# Mutating a minibinder against Streptococcus gordonii D-aminoacyl-tRNA deacylase

A methionine, the only sulfur-containing residue of the site, begins the strand of Streptococcus gordonii D-aminoacyl-tRNA deacylase with which an 89-residue minibinder was modelled to pair. All structures and binding outcomes reported here were computed, and none was measured.

Target sequence: MKIVIQRVKQAQVSIENQIHNKISSGLLLLVGVGPDDGPDDLDYAVRKIVHMRIFSDQEGKMNLSVKDIEGEILSISQFTLHADTKKGNRPAFVKAAPPELASRLYDEFNQLLAQEVPTKMGIFGADMQVELINDGPVTIILDTKNRREEV

Starting binder sequence: GIFSFEYTPKGKDYPPIKFDFEKDEDGKKWFLVIFLPNVIYFLRAKSPKEIIEKARKALSKIKDKKLRKQYAEALAEFLSSPEAKELAQ

A model of the two together, with the target as the first chain:
């Protein structure tokens, strides 16, 4: 499971030229479900995202999580796996999960997030325009396949 | 599969943009995601012609003339690639 995490001052998703959902300060997530993802990937991703210390405290140090700032999450499904494409304008091929599996896991992921932080979504299968104001910018790529097993 | 293309505009310190092109598993739908600095377009269509038209409409809204021209050229280069043509079949 790969997730692009963007710290935002605000973000919104529009469908048919109308705002569907909007957040203020928080995180925009672009969520890519892979073919080998399961419940453990979801649990790991949720815990990392909601506790990640990437918001500045009063001293300007990144010590605060999205929970600490009482922020929001806008979650957008992206079936494309963001492999680091090396350099320039070169095309790359990546593998994605089957759409039915990806949709189910994505919905479950959002349900788990919403238990922790106010979470809003786009509409799967609709044309979407996602507008954002970066806060920073701060962009983190989370890959659940790089996790270590804890004792 | 999924086909991704990154483009870096010439001139000022403009950040890179990206196109992600996908044909669904059933071969009946096409998806194109266009990553611009402050807006992301998630486009879908039942034909390659329709997805191209939607992409051109999205990019035509860019006010900076030099960026708009470069992004249009990048989109055309991306869609002309053998990989994109294979997905469009």
């Amino acid at each position: 499971m790969k997730i692009v995490i963007q710290r935002v001052k605000q973000a919104q998703v529009s469908i048919e030229n109308q705002i569907h959902n909007k957040i203020s300060s928080g995180l925009l997530l672009l969520v890519g479900v892979g073919p080998d993802d399961g419940p453990d990937d979801l649990d790991y991703a949720v815990r990392k995202i909601v506790h990640m210390r990437i918001f500045s405290d009063q001293e300007g140090k990144m010590n605060l999580s999205v929970k600490d700032i009482e922020g929001e999450i806008l979650s957008i499904s992206q079936f494309t796996l963001h492999a680091d494409t090396k350099k320039g304008n070169r095309p790359a091929f990546v593998k994605a999960a089957p759409p039915e599996l990806a949709s189910r896991l994505y919905d479950e992921f959002n349900q788990l997030l919403a238990q922790e932080v106010p979470t809003k979504m786009g509409i799967f299968g609709a044309d979407m325009q996602v507008e954002l104001i970066n806060d920073g910018p701060v962009t983190i790529i989370l890959d659940t396949k790089n996790r270590r097993e804890e004792v | 599969g999924i086909f991704s293309f990154e483009y870096t505009p010439k001139g000022k310190d403009y950040p890179p943009i990206k196109f992600d092109f996908e044909k669904d598993e059933d071969g009946k739908k096409w998806f194109l995601v266009i990553f611009l600095p402050n807006v992301i377009y998630f486009l879908r269509a039942k034909s390659p012609k329709e997805i191209i038209e939607k992409a051109r409409k999205a990019l035509s809204k860019i006010k900076d003339k030099k960026l708009r021209k470069q992004y249009a050229e990048a989109l055309a280069e991306f869609l002309s690639s053998p990989e994109a043509k294979e997905l469009a079949q």

In the starting model, binder N38, I40 and F42 formed backbone hydrogen bonds with target L132, V130 and that methionine, M128. Binder R44 and K54 met the adjoining target loop at G125 and D127, while the binder's first strand ran along target N89 to V94. Each mutant was built on and compared with the best design so far, called the reference. Mutations always refer to the binder.

## F35T

Binding was evaluated for F35T, which was predicted to hurt it severely. Binder F35, in the third strand, had rested against target L30 and Q78, and the mutant could not be placed reliably. Small, polar threonine probably provided too little hydrophobic surface here. The starting design remained the reference.

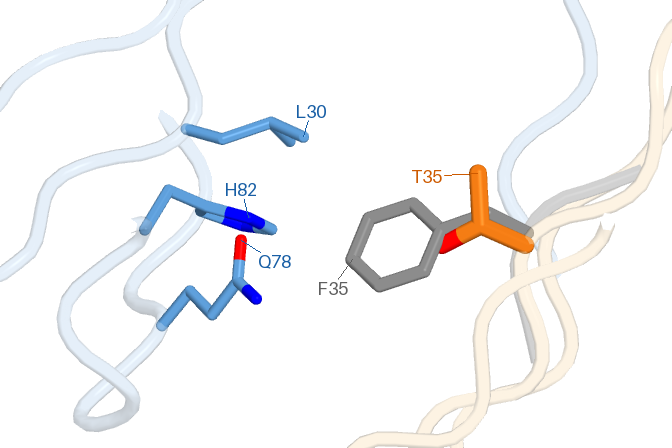
F35T overlaid on the reference pose near target L30, Q78 and H82, with the old side chain gray, the new one orange and target residues blue. These views use one predicted model apiece and draw its polar contacts as dashes; the description keeps to bonds found in a majority of the models.

## E25D + L43F

With E25D + L43F, binding was likely to be much poorer. Binder loop residue E25 had contacted target P99, and L43, in the fourth strand, had only grazed target D127. No dependable pose emerged, so the shorter acid and the bulkier ring could not be judged separately. Both were discarded.

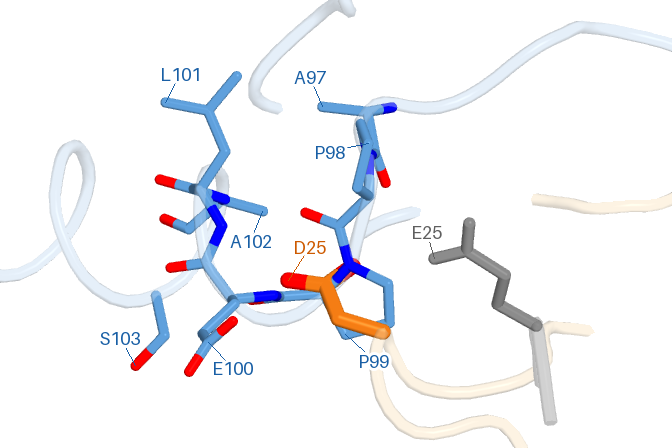
E25D overlaid on the reference pose beside target A97 to S103.

## Y7F + R44P

The Y7F + R44P mutant was expected to bind far more weakly than the reference and was dropped. Binder Y7, in the first strand, had lain against target N89. R44 had hydrogen-bonded to the target G125 backbone and, through its own backbone, to D127. Proline lacks both a polar side chain and an amide hydrogen, which may explain the uncertain pose, although Y7F could have contributed.

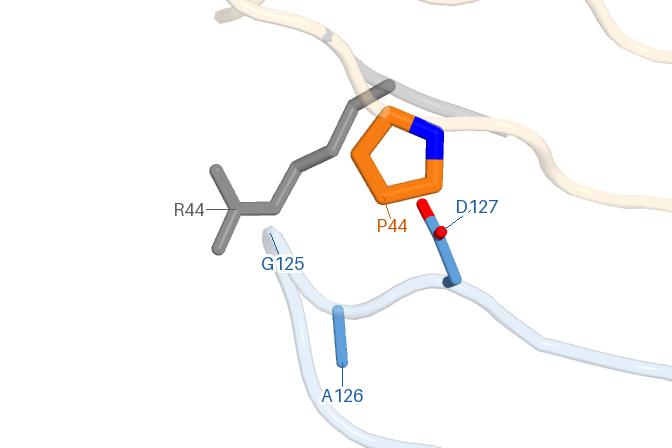
R44P overlaid on the reference pose beside target G125, A126 and D127.

## E6Y + R44T + E83Q

E6Y + R44T + E83Q appeared to impair predicted binding greatly and was not kept. Binder E6 had only brushed target G88 and N89, and E83, in the third helix, had no lasting contact. Threonine keeps the amide hydrogen but lacks arginine's reach toward target G125. Both mutants lacking R44 gave unreliable poses, suggesting a role for its side chain, though neither isolated it.

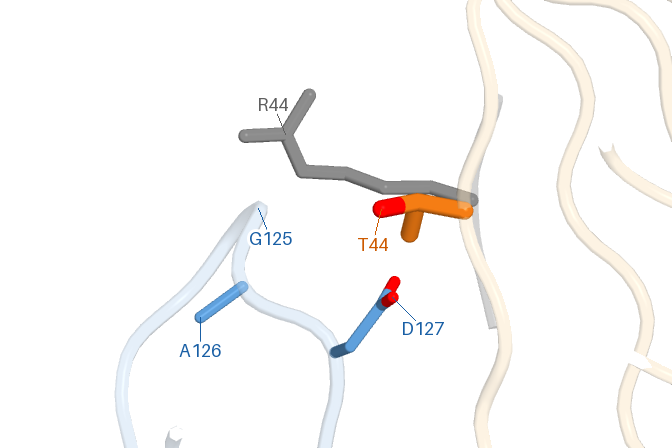
R44T overlaid on the reference pose beside target G125, A126 and D127.

## P37L

P37L weakened modelled binding sharply and was discarded. Binder P37 had made only marginal contact with target N134, too little to explain the loss of a well-defined pose. Its rigid ring may have shaped the loop that presents binder N38 to target L132.

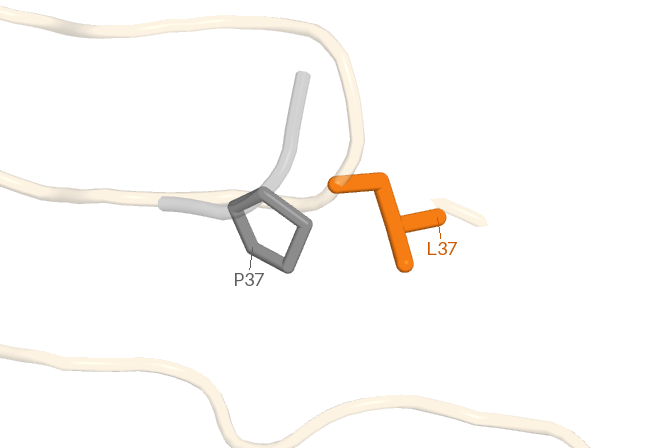
P37L, with no target residue close enough to be drawn.

## Y41F

After Y41F, the modelled interface was plausibly more stable. This fourth-strand residue lay against target Q129 with or without its hydroxyl, so the ring apparently sufficed. Binder F31 gained contact with target F79 and binder K61 with Q129, while binder F35 lost Q78. These small adjustments may account for the benefit. The mutant became the reference.

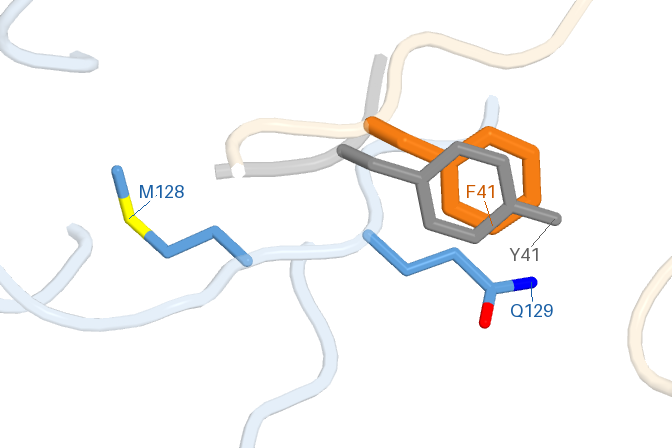
Y41F beside target M128 and Q129.

## V39L + F42L

Evaluation of V39L + F42L indicated that it helped predicted binding. Binder L39 retained valine's contacts with target Q129 and E131. L42 kept I76, Q78 and the backbone bond to M128, but no longer reached V130.

Elsewhere, binder E22, E25 and I40 gained target T80, K95 and L132, respectively, and binder K61 lost Q129. A smaller, more flexible side chain at 42 may have let the strand settle better, but neither mutation was tested alone. Both were carried forward.

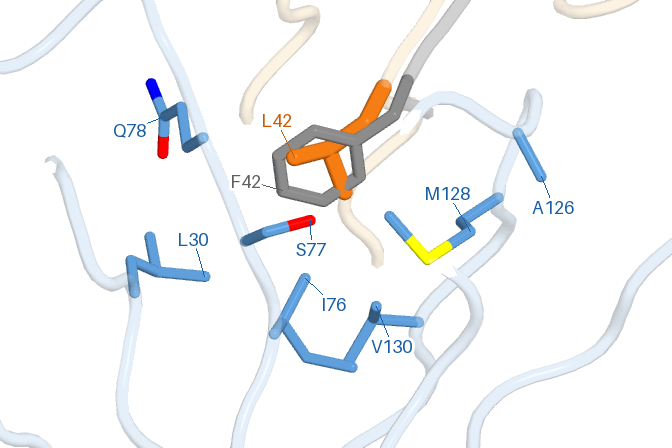
F42L among target L30, I76, Q78, M128 and V130.

## V33D

With V33D, binding was likely to be far poorer, and the mutation was rejected. Binder V33, in the third strand, had lightly touched target Q78 and T80, whereas the mutant had no trustworthy pose. Aspartate favors strands less than valine does, and its charge was probably costly near target L30 and I76.

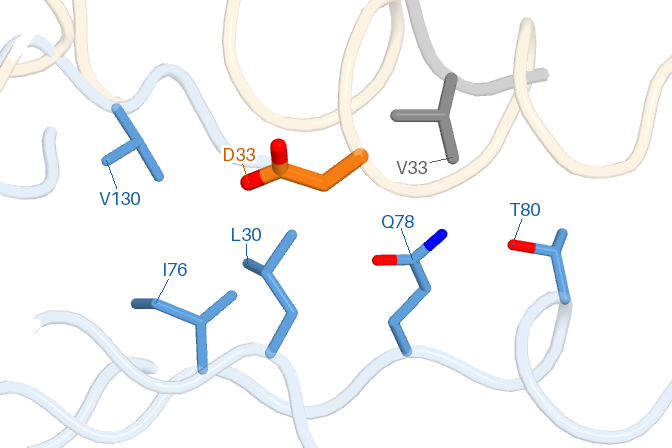
V33D overlaid on the reference pose near target L30, I76, Q78, T80 and V130.

## N38A + L42F + L43K

The N38A + L42F + L43K mutant was expected to bind much more weakly and was set aside. Binder N38 had formed two hydrogen bonds with the target L132 backbone, L42 had contacted I76, Q78 and M128, and L43 had rested on D127. Alanine removed a polar side chain, phenylalanine restored bulk, and lysine offered a charge complementary to D127. With the pose unresolved, their effects could not be separated.

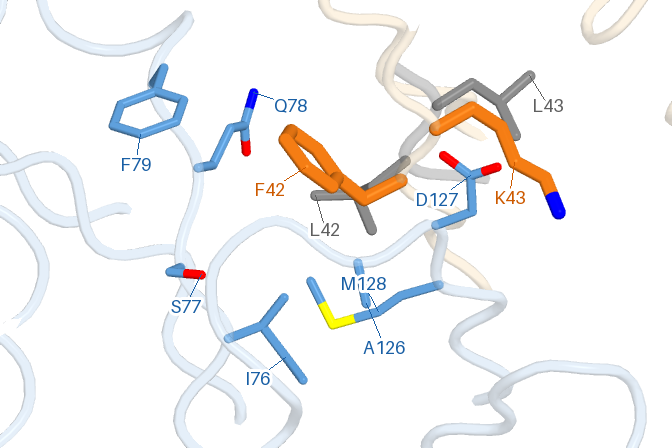
L42F + L43K overlaid on the reference pose near target I76, Q78, D127 and M128.

## F31S + L39A

F31S + L39A appeared to impair predicted binding severely and was not retained. Binder F31, in the third strand, had met target F79, and L39 had lain across Q129 and E131. Both replacements removed much nonpolar surface, a plausible reason why no convincing pose remained, though either could have been responsible.

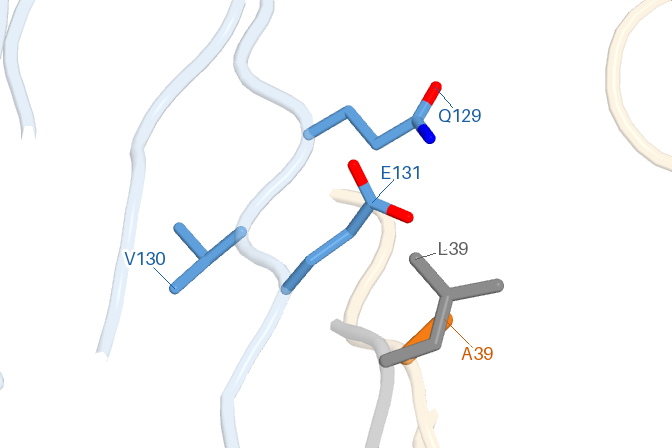
L39A overlaid on the reference pose beside target Q129, V130 and E131.

## I2F + L36G + S80A

I2F + L36G + S80A left predicted binding about as it was. Binder position 2, in the first strand, only grazed target T80 with either side chain. Positions 36, in the third strand, and 80, in the second helix, had no persistent contact before or after, consistent with the neutral result. Binder K61 lost a hydrogen bond to target N17. The reference was unchanged.

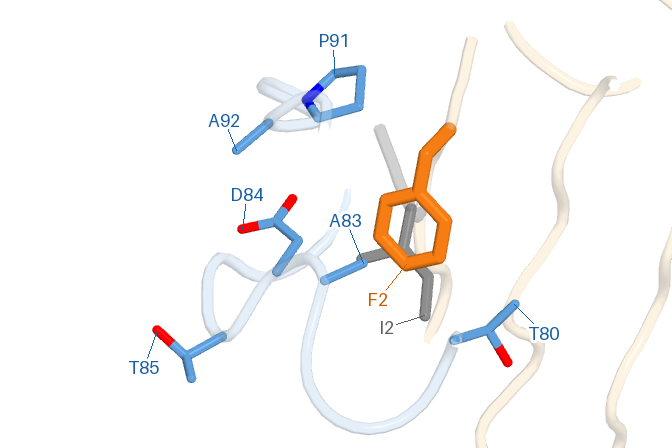
I2F near target T80, A83, D84, T85, P91 and A92.

## E22H + I40W + K54Y

After E22H + I40W + K54Y, the modelled interface was plausibly far less stable. Binder E22 had contacted target T80, I40 had paired with V130 and touched L132, and K54, in the first helix, had formed a salt bridge with D127. Tryptophan may have overfilled the space at 40, and tyrosine could not preserve the ion pair. The mutant lacked a reliable pose to distinguish these causes and was discarded.

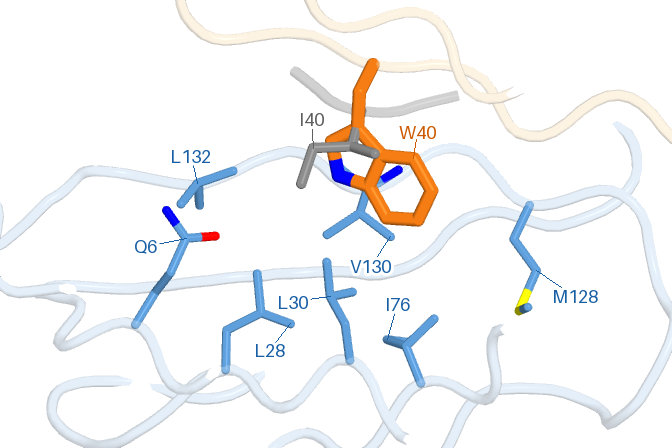
I40W overlaid on the reference pose among target L28, L30, I76, V130 and L132.

## E22I

When evaluated, E22I neither helped nor hurt predicted binding appreciably. Isoleucine contacted target T80 as glutamate had, suggesting that this second-strand position did not need a charge. Binder I40 gained target L30, and binder E25 lost K95. The reference kept E22.

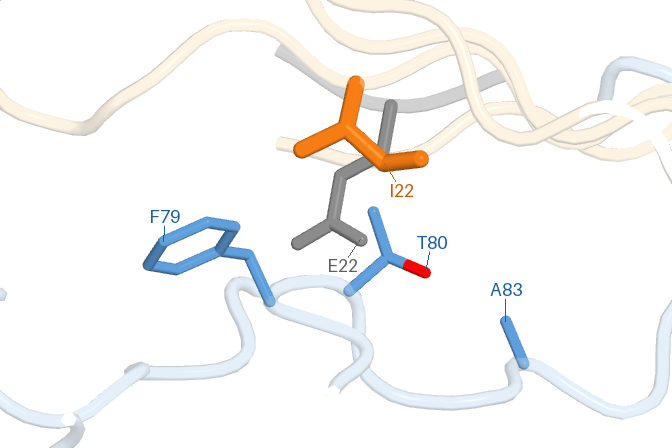
E22I beside target F79, T80 and A83.

## I2F + E25P + F35L

With I2F + E25P + F35L, binding was likely to be better, and this mutant became the reference. Binder F2 now rested on target T80, which isoleucine had only brushed. P25 gave up glutamate's contact with target K95 and its hydrogen bond to the A96 backbone. L35 no longer held target L30, but binder I40 gained that contact, and binder D20 gained T80.

No single mutation could be credited, and I2F had already appeared in a neutral mutant. Proline may have stiffened its loop, while leucine, unlike the earlier threonine, kept position 35 hydrophobic.

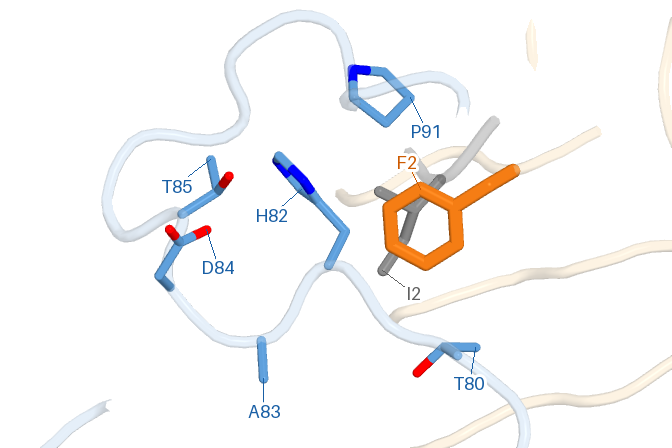
I2F near target T80, H82, A83, D84, T85 and P91.

## K18Y

The K18Y mutant was expected to bind more weakly and was dropped. Neither side chain at this second-strand position maintained a target contact. Binder K61 lost a hydrogen bond to target Q129, but the local contacts did not explain the decline.

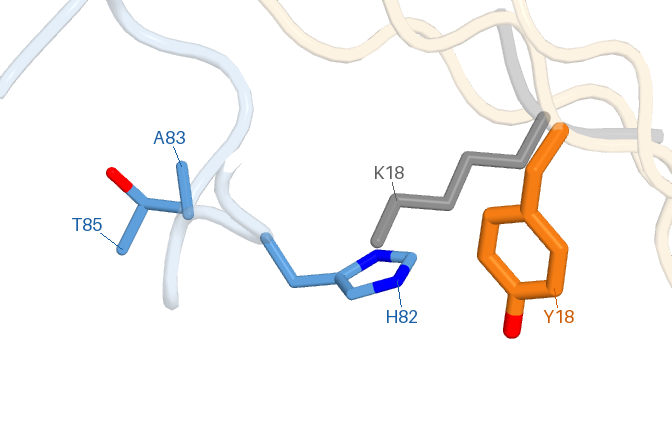
K18Y near target H82, A83 and T85.

## K18W + D20Y + L35F

K18W + D20Y + L35F appeared to impair predicted binding and was not kept. Binder W18 had no lasting contact, Y20 lost aspartate's contact with target T80, and F35 regained L30. Binder L39 gained target E131, but F2 lost T80 and K61 lost its bond to Q129. The added rings may have disturbed the fit around T80, though their separate effects were unknown.

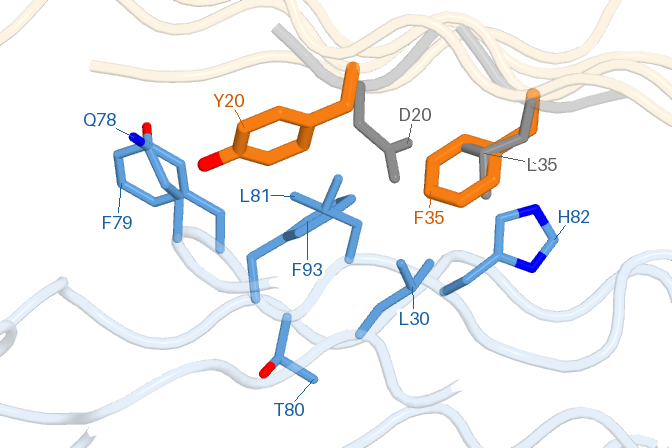
D20Y + L35F near target L30, Q78, F79, T80 and H82.

## S4D + L42F

S4D + L42F weakened modelled binding, and the reference stood. Binder position 4, in the first strand, had no stable contact in either form. F42 kept target I76 and M128, added L30 and V130, and lost Q78.

The pose shifted: binder F2 gained target V4 and L39 gained E131, but L43 and K54 lost their packing on D127, and K61 its bond to Q129. The larger ring may have displaced the binder despite making more contacts itself, although S4D could have contributed.

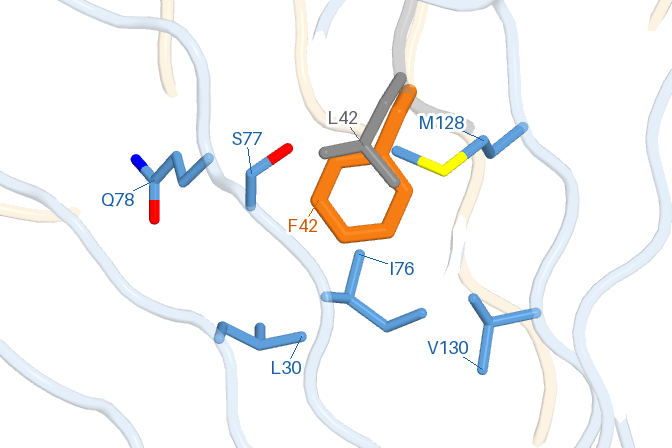
L42F among target L30, I76, S77, Q78, M128 and V130.

## What the predictions favor for this target

The best design carried I2F + E25P + F35L + V39L + Y41F + F42L. It had a confidently modelled interface and was predicted to bind far better than the starting design.

Final binder sequence: GFFSFEYTPKGKDYPPIKFDFEKDPDGKKWFLVILLPNLIFLLRAKSPKEIIEKARKALSKIKDKKLRKQYAEALAEFLSSPEAKELAQ

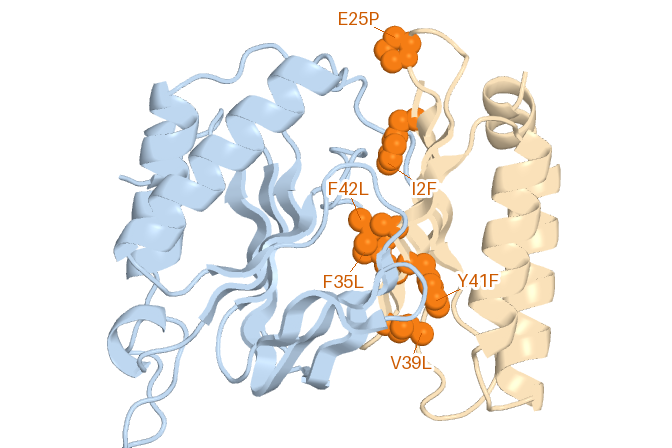
The final complex, with the target pale blue, the binder pale orange and side chains that differ from the start as orange spheres.

The predictions favored backbone pairing of binder positions 38, 40 and 42 with target L132, V130 and M128, supported by medium-sized aliphatic side chains. Binder I40 covered target L30 and L132, and L42 covered I76, Q78 and M128. Binder L39 and F41 laid nonpolar surface against target Q129, and the only isolated gain came from removing the hydroxyl at 41.

At one end of this strand, the favored design kept binder R44 for hydrogen bonding to target G125 and K54 for a salt bridge with D127, with L43 alongside. At the other, it kept P37 and N38. Along the target Q78 to T80 loop, binder F31 and V33 supplied hydrophobic contact, with F2, D20 and E22 around T80. Position 22 also accepted isoleucine.

Single mutations argued against threonine at binder position 35, aspartate at 33, leucine at 37 and tyrosine at 18. Combined mutations argued less firmly against replacing R44 or K54, shrinking F31 or L39, and placing large rings at 20, 40 or 42. Overall, the models favored hydrophobic side chains sized to preserve the strand pairing and the polar contacts at its ends.